The starting design was a nanobody directed at a winged helix-turn-helix transcriptional regulator from a Phycisphaerales bacterium.

Target: MALDEVVALAKALSDENRIRILASLRNGERCVCQVIELLALAPSTTSKHLAILKQAGLVQSRKEGRWMHYRLTTSSGTSPAEEAIRWVIANLENDPRIVADDRQLDSILSVERAELCCRQREGRRCC

Starting nanobody: QVQLVESGGGSVQAGGSLRLSCAASGYTFSRATLAWFRQAPGKGDERVAVIYIRLRLTNYADSVKGRFTISQDNAKNTVYLQMNSLKPEDTALYYCASRDLKDGRISWTNWGQGTQVTVSS

The predicted pose of the binder on its target:
Amino acid sequence: MALDEVVALAKALSDENRIRILASLRNGERCVCQVIELLALAPSTTSKHLAILKQAGLVQSRKEGRWMHYRLTTSSGTSPAEEAIRWVIANLENDPRIVADDRQLDSILSVERAELCCRQREGRRCC
Amino acid sequence: QVQLVESGGGSVQAGGSLRLSCAASGYTFSRATLAWFRQAPGKGDERVAVIYIRLRLTNYADSVKGRFTISQDNAKNTVYLQMNSLKPEDTALYYCASRDLKDGRISWTNWGQGTQVTVSS
Repeated sequence: MALDEVVALAKALSDENRIRILASLRNGERCVCQVIELLALAPSTTSKHLAILKQAGLVQSRKEGRWMHYRLTTSSGTSPAEEAIRWVIANLENDPRIVADDRQLDSILSVERAELCCRQREGRRCC
Repeated sequence: QVQLVESGGGSVQAGGSLRLSCAASGYTFSRATLAWFRQAPGKGDERVAVIYIRLRLTNYADSVKGRFTISQDNAKNTVYLQMNSLKPEDTALYYCASRDLKDGRISWTNWGQGTQVTVSS
């Protein structure tokens, strides 16, 4: 792995909200609307965080119908990005903010995706 | 329907070892998150170990770190808890739980009934 790749990973991890996104994905995929709801930031700001994580190789995206989903990168199981993800999550499992985010995610996941996106009307989608 | 069945509990002298098994059915095991919990007499529930199978990540409560090991056997859809250097304080009902892979839920949605572990001095 090259020096510039190491630096890119470190830069991507140097933000509280991006770390929260990574932790939120440890038990499954999330659609963009669910991440927006969790962070309570502007949709454009959340999309920028996701783009930074994706460019660094820490998350992957997929389209399901009209929904864009994100998940933690998985490949060989031993790539530098995968090791960084494990390191971050292992050190935060019981962190109070991550625990609170988990509780909020349970509530967020109980809302239909269409309804959630509709509530976030500035987020490019509507009911 | 996801079902979780624990086995391997019993009585053992302090310093001994036991291996618990949690056999799972009705889901895609390789993408699950599973955990072992315990409830000791007069105490609340404690999550002692968790395994994120897809991430190849394990985590432990401080009270058991270095003594307990969680592992998996994908061919048998089974998670194990190897418990070494057992102490009387480890006496508890041990039970497993899993998170629902299909919805990516955070809450523990599937629970086993548990297996008793008793450690005598």

Residues are numbered sequentially along each chain, not by an antibody scheme. The nanobody's CDR2 lay against target Arg26, Leu72, Arg86, Ile89 and Glu93, and its framework Arg47 formed a salt bridge with that glutamate. CDR1 and CDR3 met at target Asn27, and CDR3 also reached the target helix bearing Asp102, Leu105 and Asp106.

All structures, and every change's effect on binding, were computed rather than measured. Each mutant was compared with the baseline, the best design up to that point.

## Mutant 1: R99P

In CDR3, Arg99 hydrogen-bonded to target Asn27 and sat near the like charge of target Arg26. Grafting R99P onto the baseline greatly loosened its predicted grip. No reliable pose emerged, so this design may have needed the arginine's contacts or a less constrained backbone.

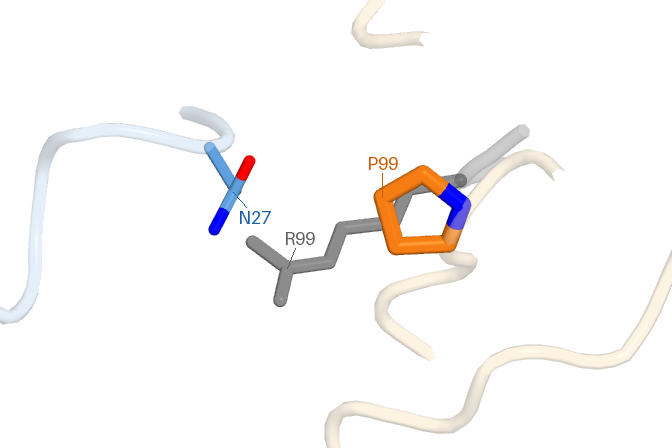
R99P overlaid on the baseline pose beside target Asn27, with the old side chain gray, the new one orange and the target blue. Each close-up shows one of several predicted models, with close polar atoms joined by dashes; only those that persist from model to model count as bonds in the text.

## Mutant 2: G104I+I106E

The backbone of binder Gly104 bonded to target Arg30, while binder Ile106 rested against target Asn27, Asp102, Leu105 and Asp106. G104I+I106E rendered the modelled binder far less sticky. Its placement became uncertain, perhaps because glutamate faced two aspartates or isoleucine crowded the loop.

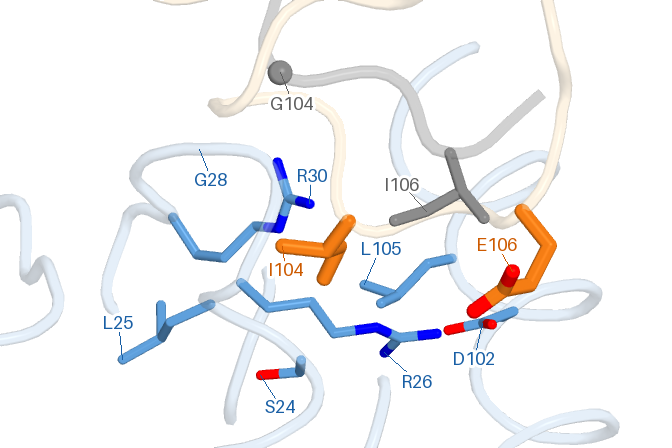
G104I+I106E overlaid on the baseline pose near target Arg30, Asp102 and Leu105.

## Mutant 3: I106N

Here binder Ile106, lying between target Asn27 and the helix, was changed alone. With I106N, affinity was expected to hold steady. Asparagine still touched target Leu105 and hydrogen-bonded to target Asn27 and Arg30, which plausibly repaid the lost packing. The change was not kept.

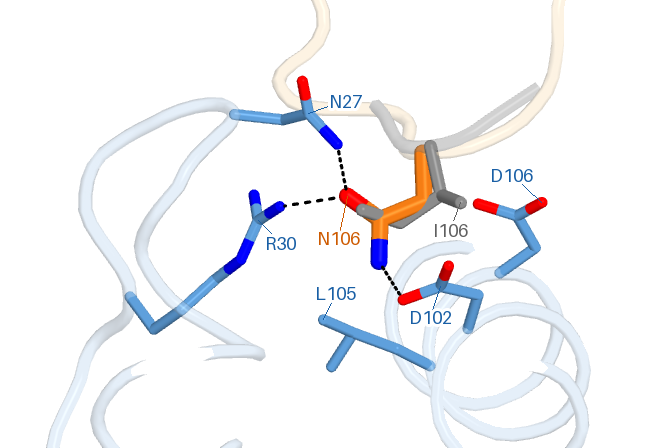
I106N among target Asn27, Arg30, Asp102, Leu105 and Asp106.

## Mutant 4: R54S

In CDR2, Arg54 leaned on target Thr74, close to the positive target Arg71. With R54S, predicted binding stayed about level with the baseline, which was retained. Serine only grazed the threonine, so lost packing may have cancelled any relief from repulsion.

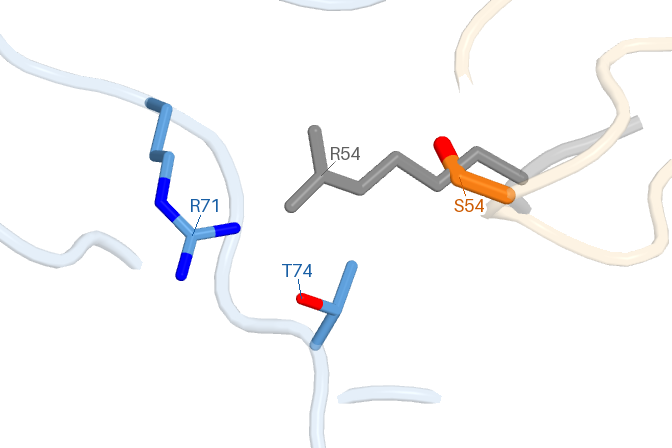
R54S beside target Arg71 and Thr74.

## Mutant 5: S107R

Binder Ser107 bonded through its backbone to target Asp106. Following S107R, the nanobody was predicted to bind about as strongly as before. Arginine formed a salt bridge with the aspartate, but such pairs often barely repay the cost of shedding water. The baseline stood.

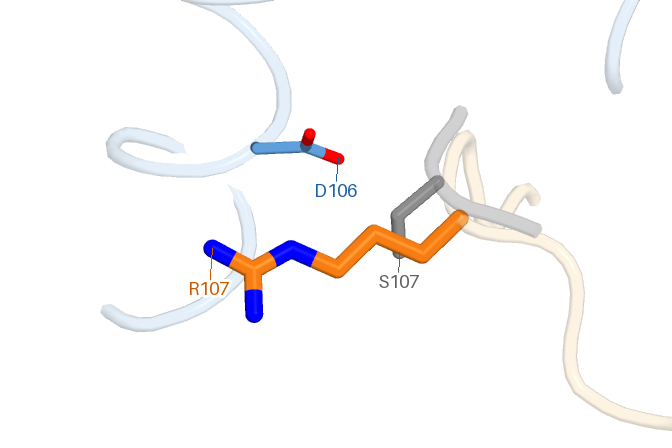
S107R beside target Asp106.

## Mutant 6: R105W

In CDR3, Arg105 only brushed target Asn27, Arg30, Asp106 and Leu109. The computed verdict on R105W was poorer binding. The mutant could not be placed reliably; possibly the ring was too bulky, or the positive charge had been useful near the aspartate.

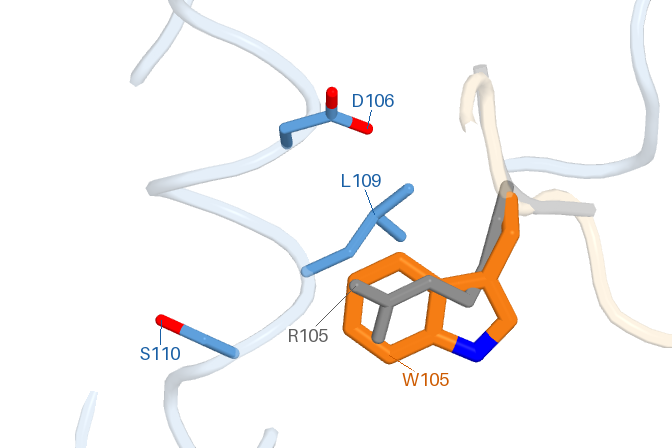
R105W near target Asp106, Leu109 and Ser110.

## Mutant 7: V50E

In CDR2, Val50 lightly touched target Glu93. Introducing V50E sharply weakened the baseline's modelled hold on the target. No dependable pose was found, but repulsion between neighbouring glutamates was a likely cause.

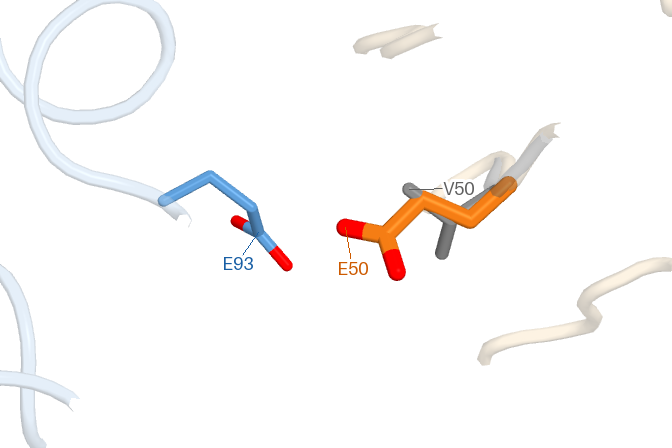
V50E overlaid on the baseline pose beside target Glu93.

## Mutant 8: R56Y+G104D

Binder Arg56 skimmed target Ser76, Gly77 and Arg86, and binder Gly104 bonded to target Arg30. R56Y+G104D made the nanobody less sticky in the prediction. Its pose was unresolved. CDR3 may have needed glycine's flexibility, although neither change was tested alone.

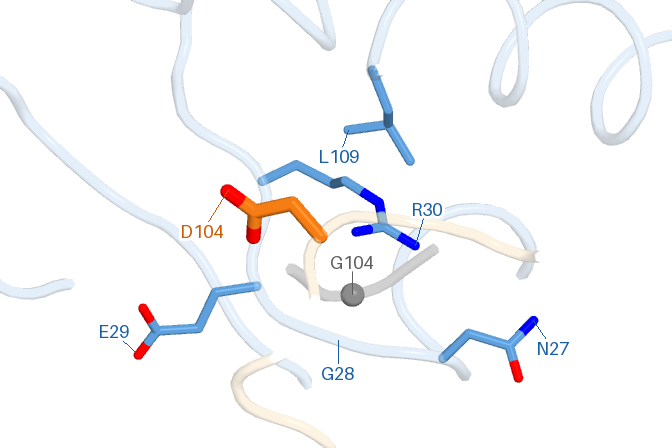
G104D near target Asn27, Glu29 and Arg30.

## Mutant 9: T33F+R56L

In CDR1, Thr33 hydrogen-bonded to target Asn27, while binder Arg56 lay loosely by target Ser76, Gly77 and Arg86. Carrying T33F+R56L, the binder was expected to suffer a steep fall in affinity. Its contacts could not be trusted. Phenylalanine cannot make threonine's hydrogen bond, but losing the arginine may also have mattered.

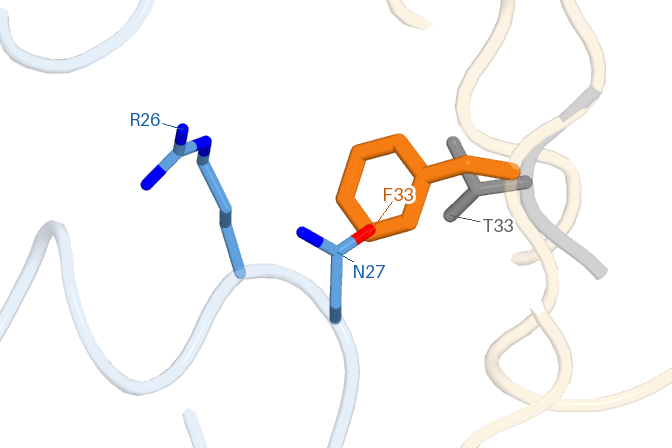
T33F overlaid on the baseline pose beside target Arg26 and Asn27.

## Mutant 10: N59D

In CDR2, Asn59 bonded to the backbone of target Ala90 and lay against target Glu93. With N59D, predicted binding deteriorated severely, and no convincing pose remained. Aspartate lacks asparagine's hydrogen-bond donor and brings negative charge toward the glutamate, both probably costly here.

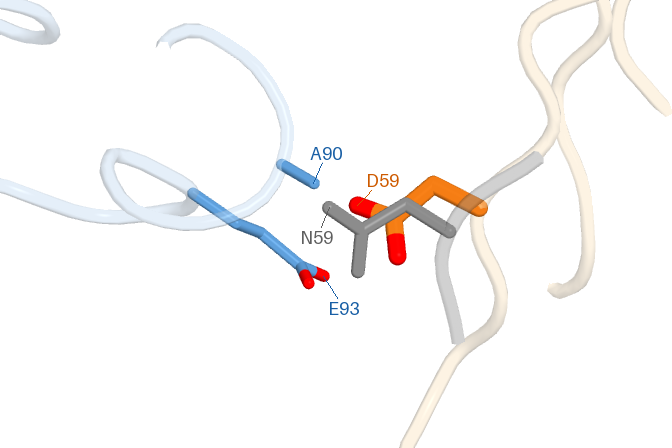
N59D beside target Ala90 and Glu93.

## Mutant 11: R54Q

The baseline was still the starting design, with its Arg54 against target Thr74 and near target Arg71. Following R54Q, the nanobody was predicted to bind more strongly, and this mutant became the baseline. Glutamine kept the threonine contact that serine had largely given up, so it probably removed repulsion without sacrificing packing.

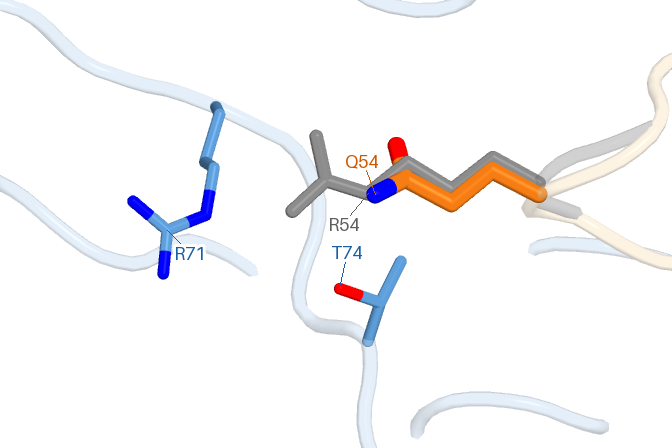
R54Q beside target Arg71 and Thr74.

## Mutant 12: I53M+I106N

Binder Ile53 had no steady target contact, whereas binder Ile106 pressed on target Asn27, Leu105 and Asp106. The computed result of I53M+I106N was improved binding, and both changes were carried forward.

Binder Asn106 hydrogen-bonded to target Asn27, Arg30 and the Asp102 backbone, and through its own backbone to target Asp106. Binder Arg56 settled against target Gly77, while the methionine made no lasting contact. Since I106N alone had been neutral, the gain may have depended on the methionine or the earlier R54Q.

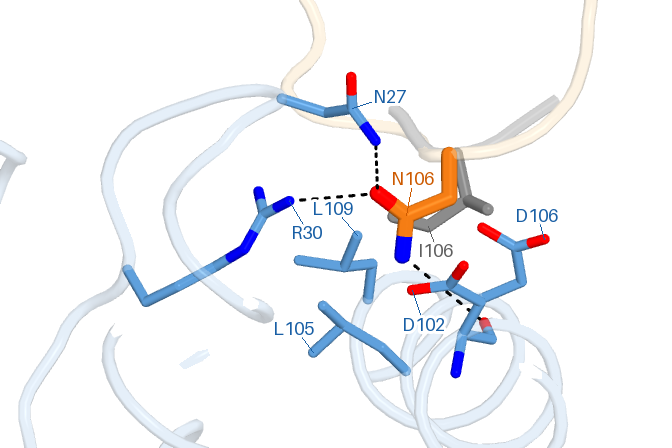
I106N among target Asn27, Arg30, Asp102 and Asp106.

## Mutant 13: L55W+R56N

Binder Leu55 nestled against target Arg26 and Leu72, its backbone bonded to target Arg86, and binder Arg56 touched target Gly77. Adding L55W+R56N to the baseline greatly loosened its predicted grip. No clear pose resulted. Tryptophan may have overfilled the leucine's space, or asparagine may have fallen short of the target loop.

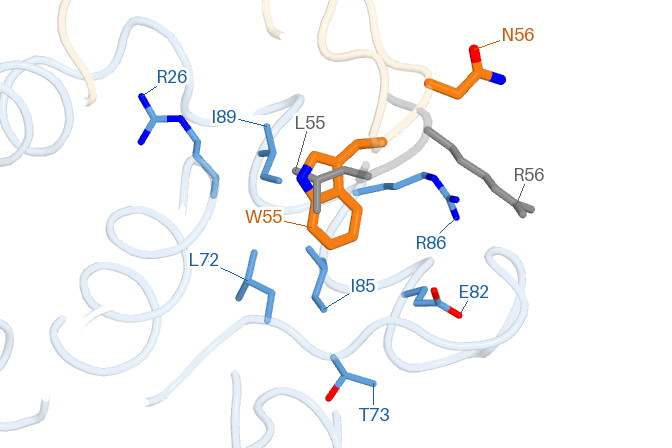
L55W+R56N near target Arg26, Leu72, Arg86 and Ile89.

## Mutant 14: Y52R+Q54W

Binder Tyr52 both packed against and hydrogen-bonded to target Arg26 and Glu93, while binder Gln54 now only grazed target Thr74. Y52R+Q54W left the modelled binder much less sticky.

The new arginine formed a salt bridge with target Glu93 but brought positive charge beside target Arg26. Tryptophan covered target Arg26, Leu72 and Thr74. Elsewhere, binder Asn59 and Asn106 lost hydrogen bonds, suggesting that repulsion or a disturbed fit outweighed the added contacts.

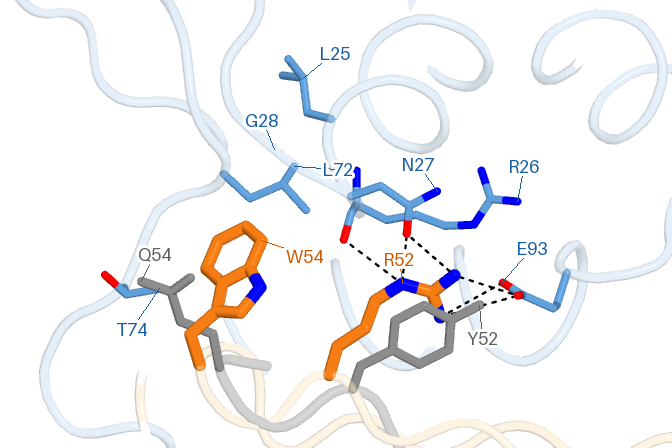
Y52R+Q54W among target Arg26, Leu72, Thr74 and Glu93.

## Mutant 15: R99P

Binder Arg99 still lay against target Asn27 and hydrogen-bonded to it. With R99P on this baseline, affinity was expected to rise greatly, and the change was kept.

Proline scarcely reached target Asn27, but binder Thr33 regained its bond to that residue, and binder Tyr52 and Asn59 closed onto target Ile89 and Ala90, respectively. Some CDR3 contacts were lost. Proline may have stiffened the loop in a shape that fitted only after the intervening changes, although the contacts do not fully explain the reversal from Mutant 1.

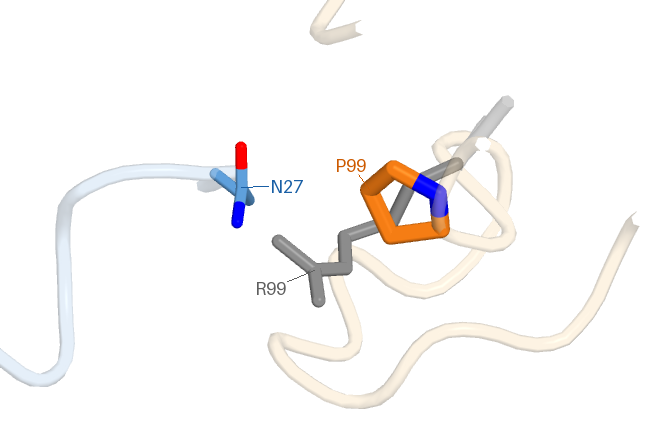
R99P beside target Asn27.

## Mutant 16: Q54S

Binder Gln54 made only glancing contact with target Thr74. With Q54S, computed binding held steady, and glutamine stayed in the baseline. Serine brushed target Arg26 and Thr74; by this stage there was apparently little packing to lose.

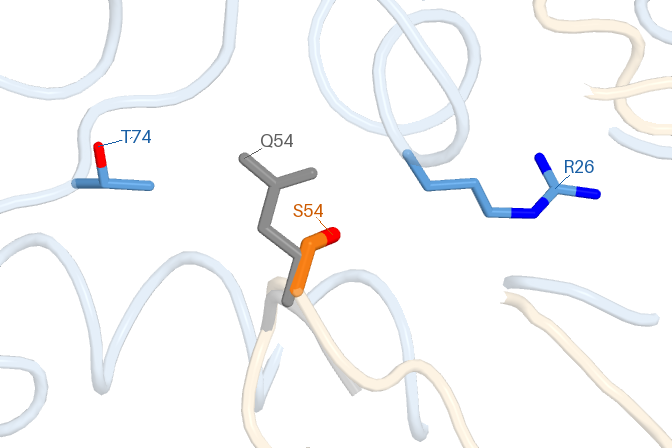
Q54S near target Arg26 and Thr74.

## Mutant 17: R105Q+N106Y

Binder Arg105 now formed a salt bridge with target Asp106 and lay along target Leu109. Binder Asn106 bonded to target Ser24, Asn27 and Asp102. Following R105Q+N106Y, the nanobody was predicted to bind far more weakly.

Glutamine lost the salt bridge. Tyrosine packed widely and bonded to target Arg26 and Asp102, but gave up the bonds to target Ser24 and Asn27. Either the lost charge or the added bulk could have been responsible.

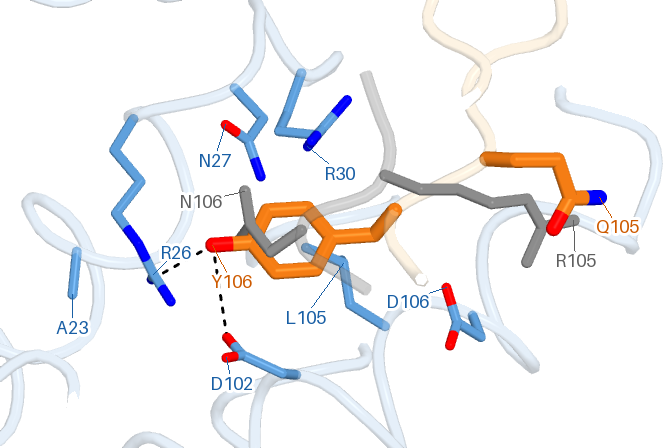
R105Q+N106Y among target Arg26, Asn27, Asp102 and Asp106.

## Mutant 18: R105H+S107P

Binder Arg105 and Ser107 both held target Asp106, by a salt bridge and a hydrogen bond respectively. The computed verdict on R105H+S107P was much poorer binding. Histidine hardly reached the aspartate, and proline merely rested against it. Losing those polar links probably hurt, though neither change could be blamed alone.

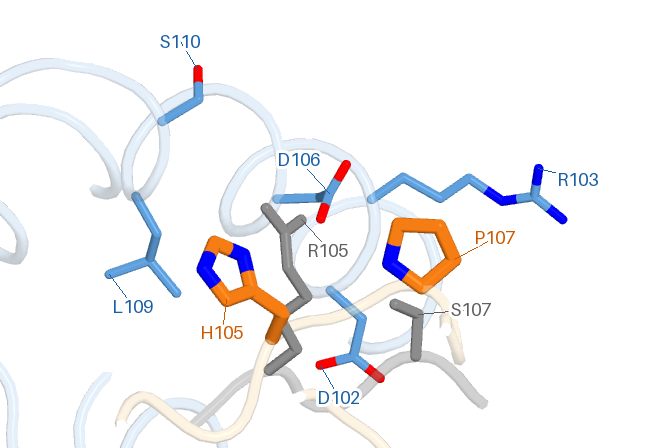
R105H+S107P near target Asp102, Asp106 and Leu109.

## The final design and what the target favored

The best design was Mutant 15, which carried I53M+R54Q+R99P+I106N and was predicted to bind far better than the start, with a confidently modelled interface.

Final nanobody: QVQLVESGGGSVQAGGSLRLSCAASGYTFSRATLAWFRQAPGKGDERVAVIYMQLRLTNYADSVKGRFTISQDNAKNTVYLQMNSLKPEDTALYYCASPDLKDGRNSWTNWGQGTQVTVSS

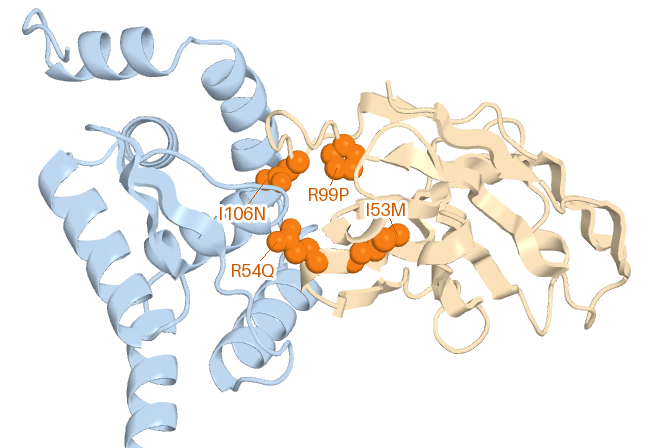
The final complex, with the target pale blue, the binder pale orange and the changed side chains as orange spheres.

The predictions favored a CDR2 with Tyr52 bridging target Arg26 and Glu93, and with aliphatic Leu55 and Leu57 against target Arg26, Leu72, Arg86 and Ile89. Target Glu93 was also well served by the binder's positive Arg47 and neutral Asn59. Binder position 54 suited a modest, uncharged side chain, and binder Thr33 supplied a small hydroxyl partner for target Asn27.

In CDR3, they favored Gly104 beside target Arg30, positive Arg105 and polar Ser107 at target Asp106, and a compact amide at position 106. Binder Pro99 helped only once the other retained changes were present, so a rejected change can merit retesting.

The predictions argued against acidic side chains at binder positions 50 and 59, and against replacing binder Arg105. Less certainly, because the changes came in pairs, they disfavored arginine at binder position 52 and extra bulk at binder positions 33, 55, 104 and 106.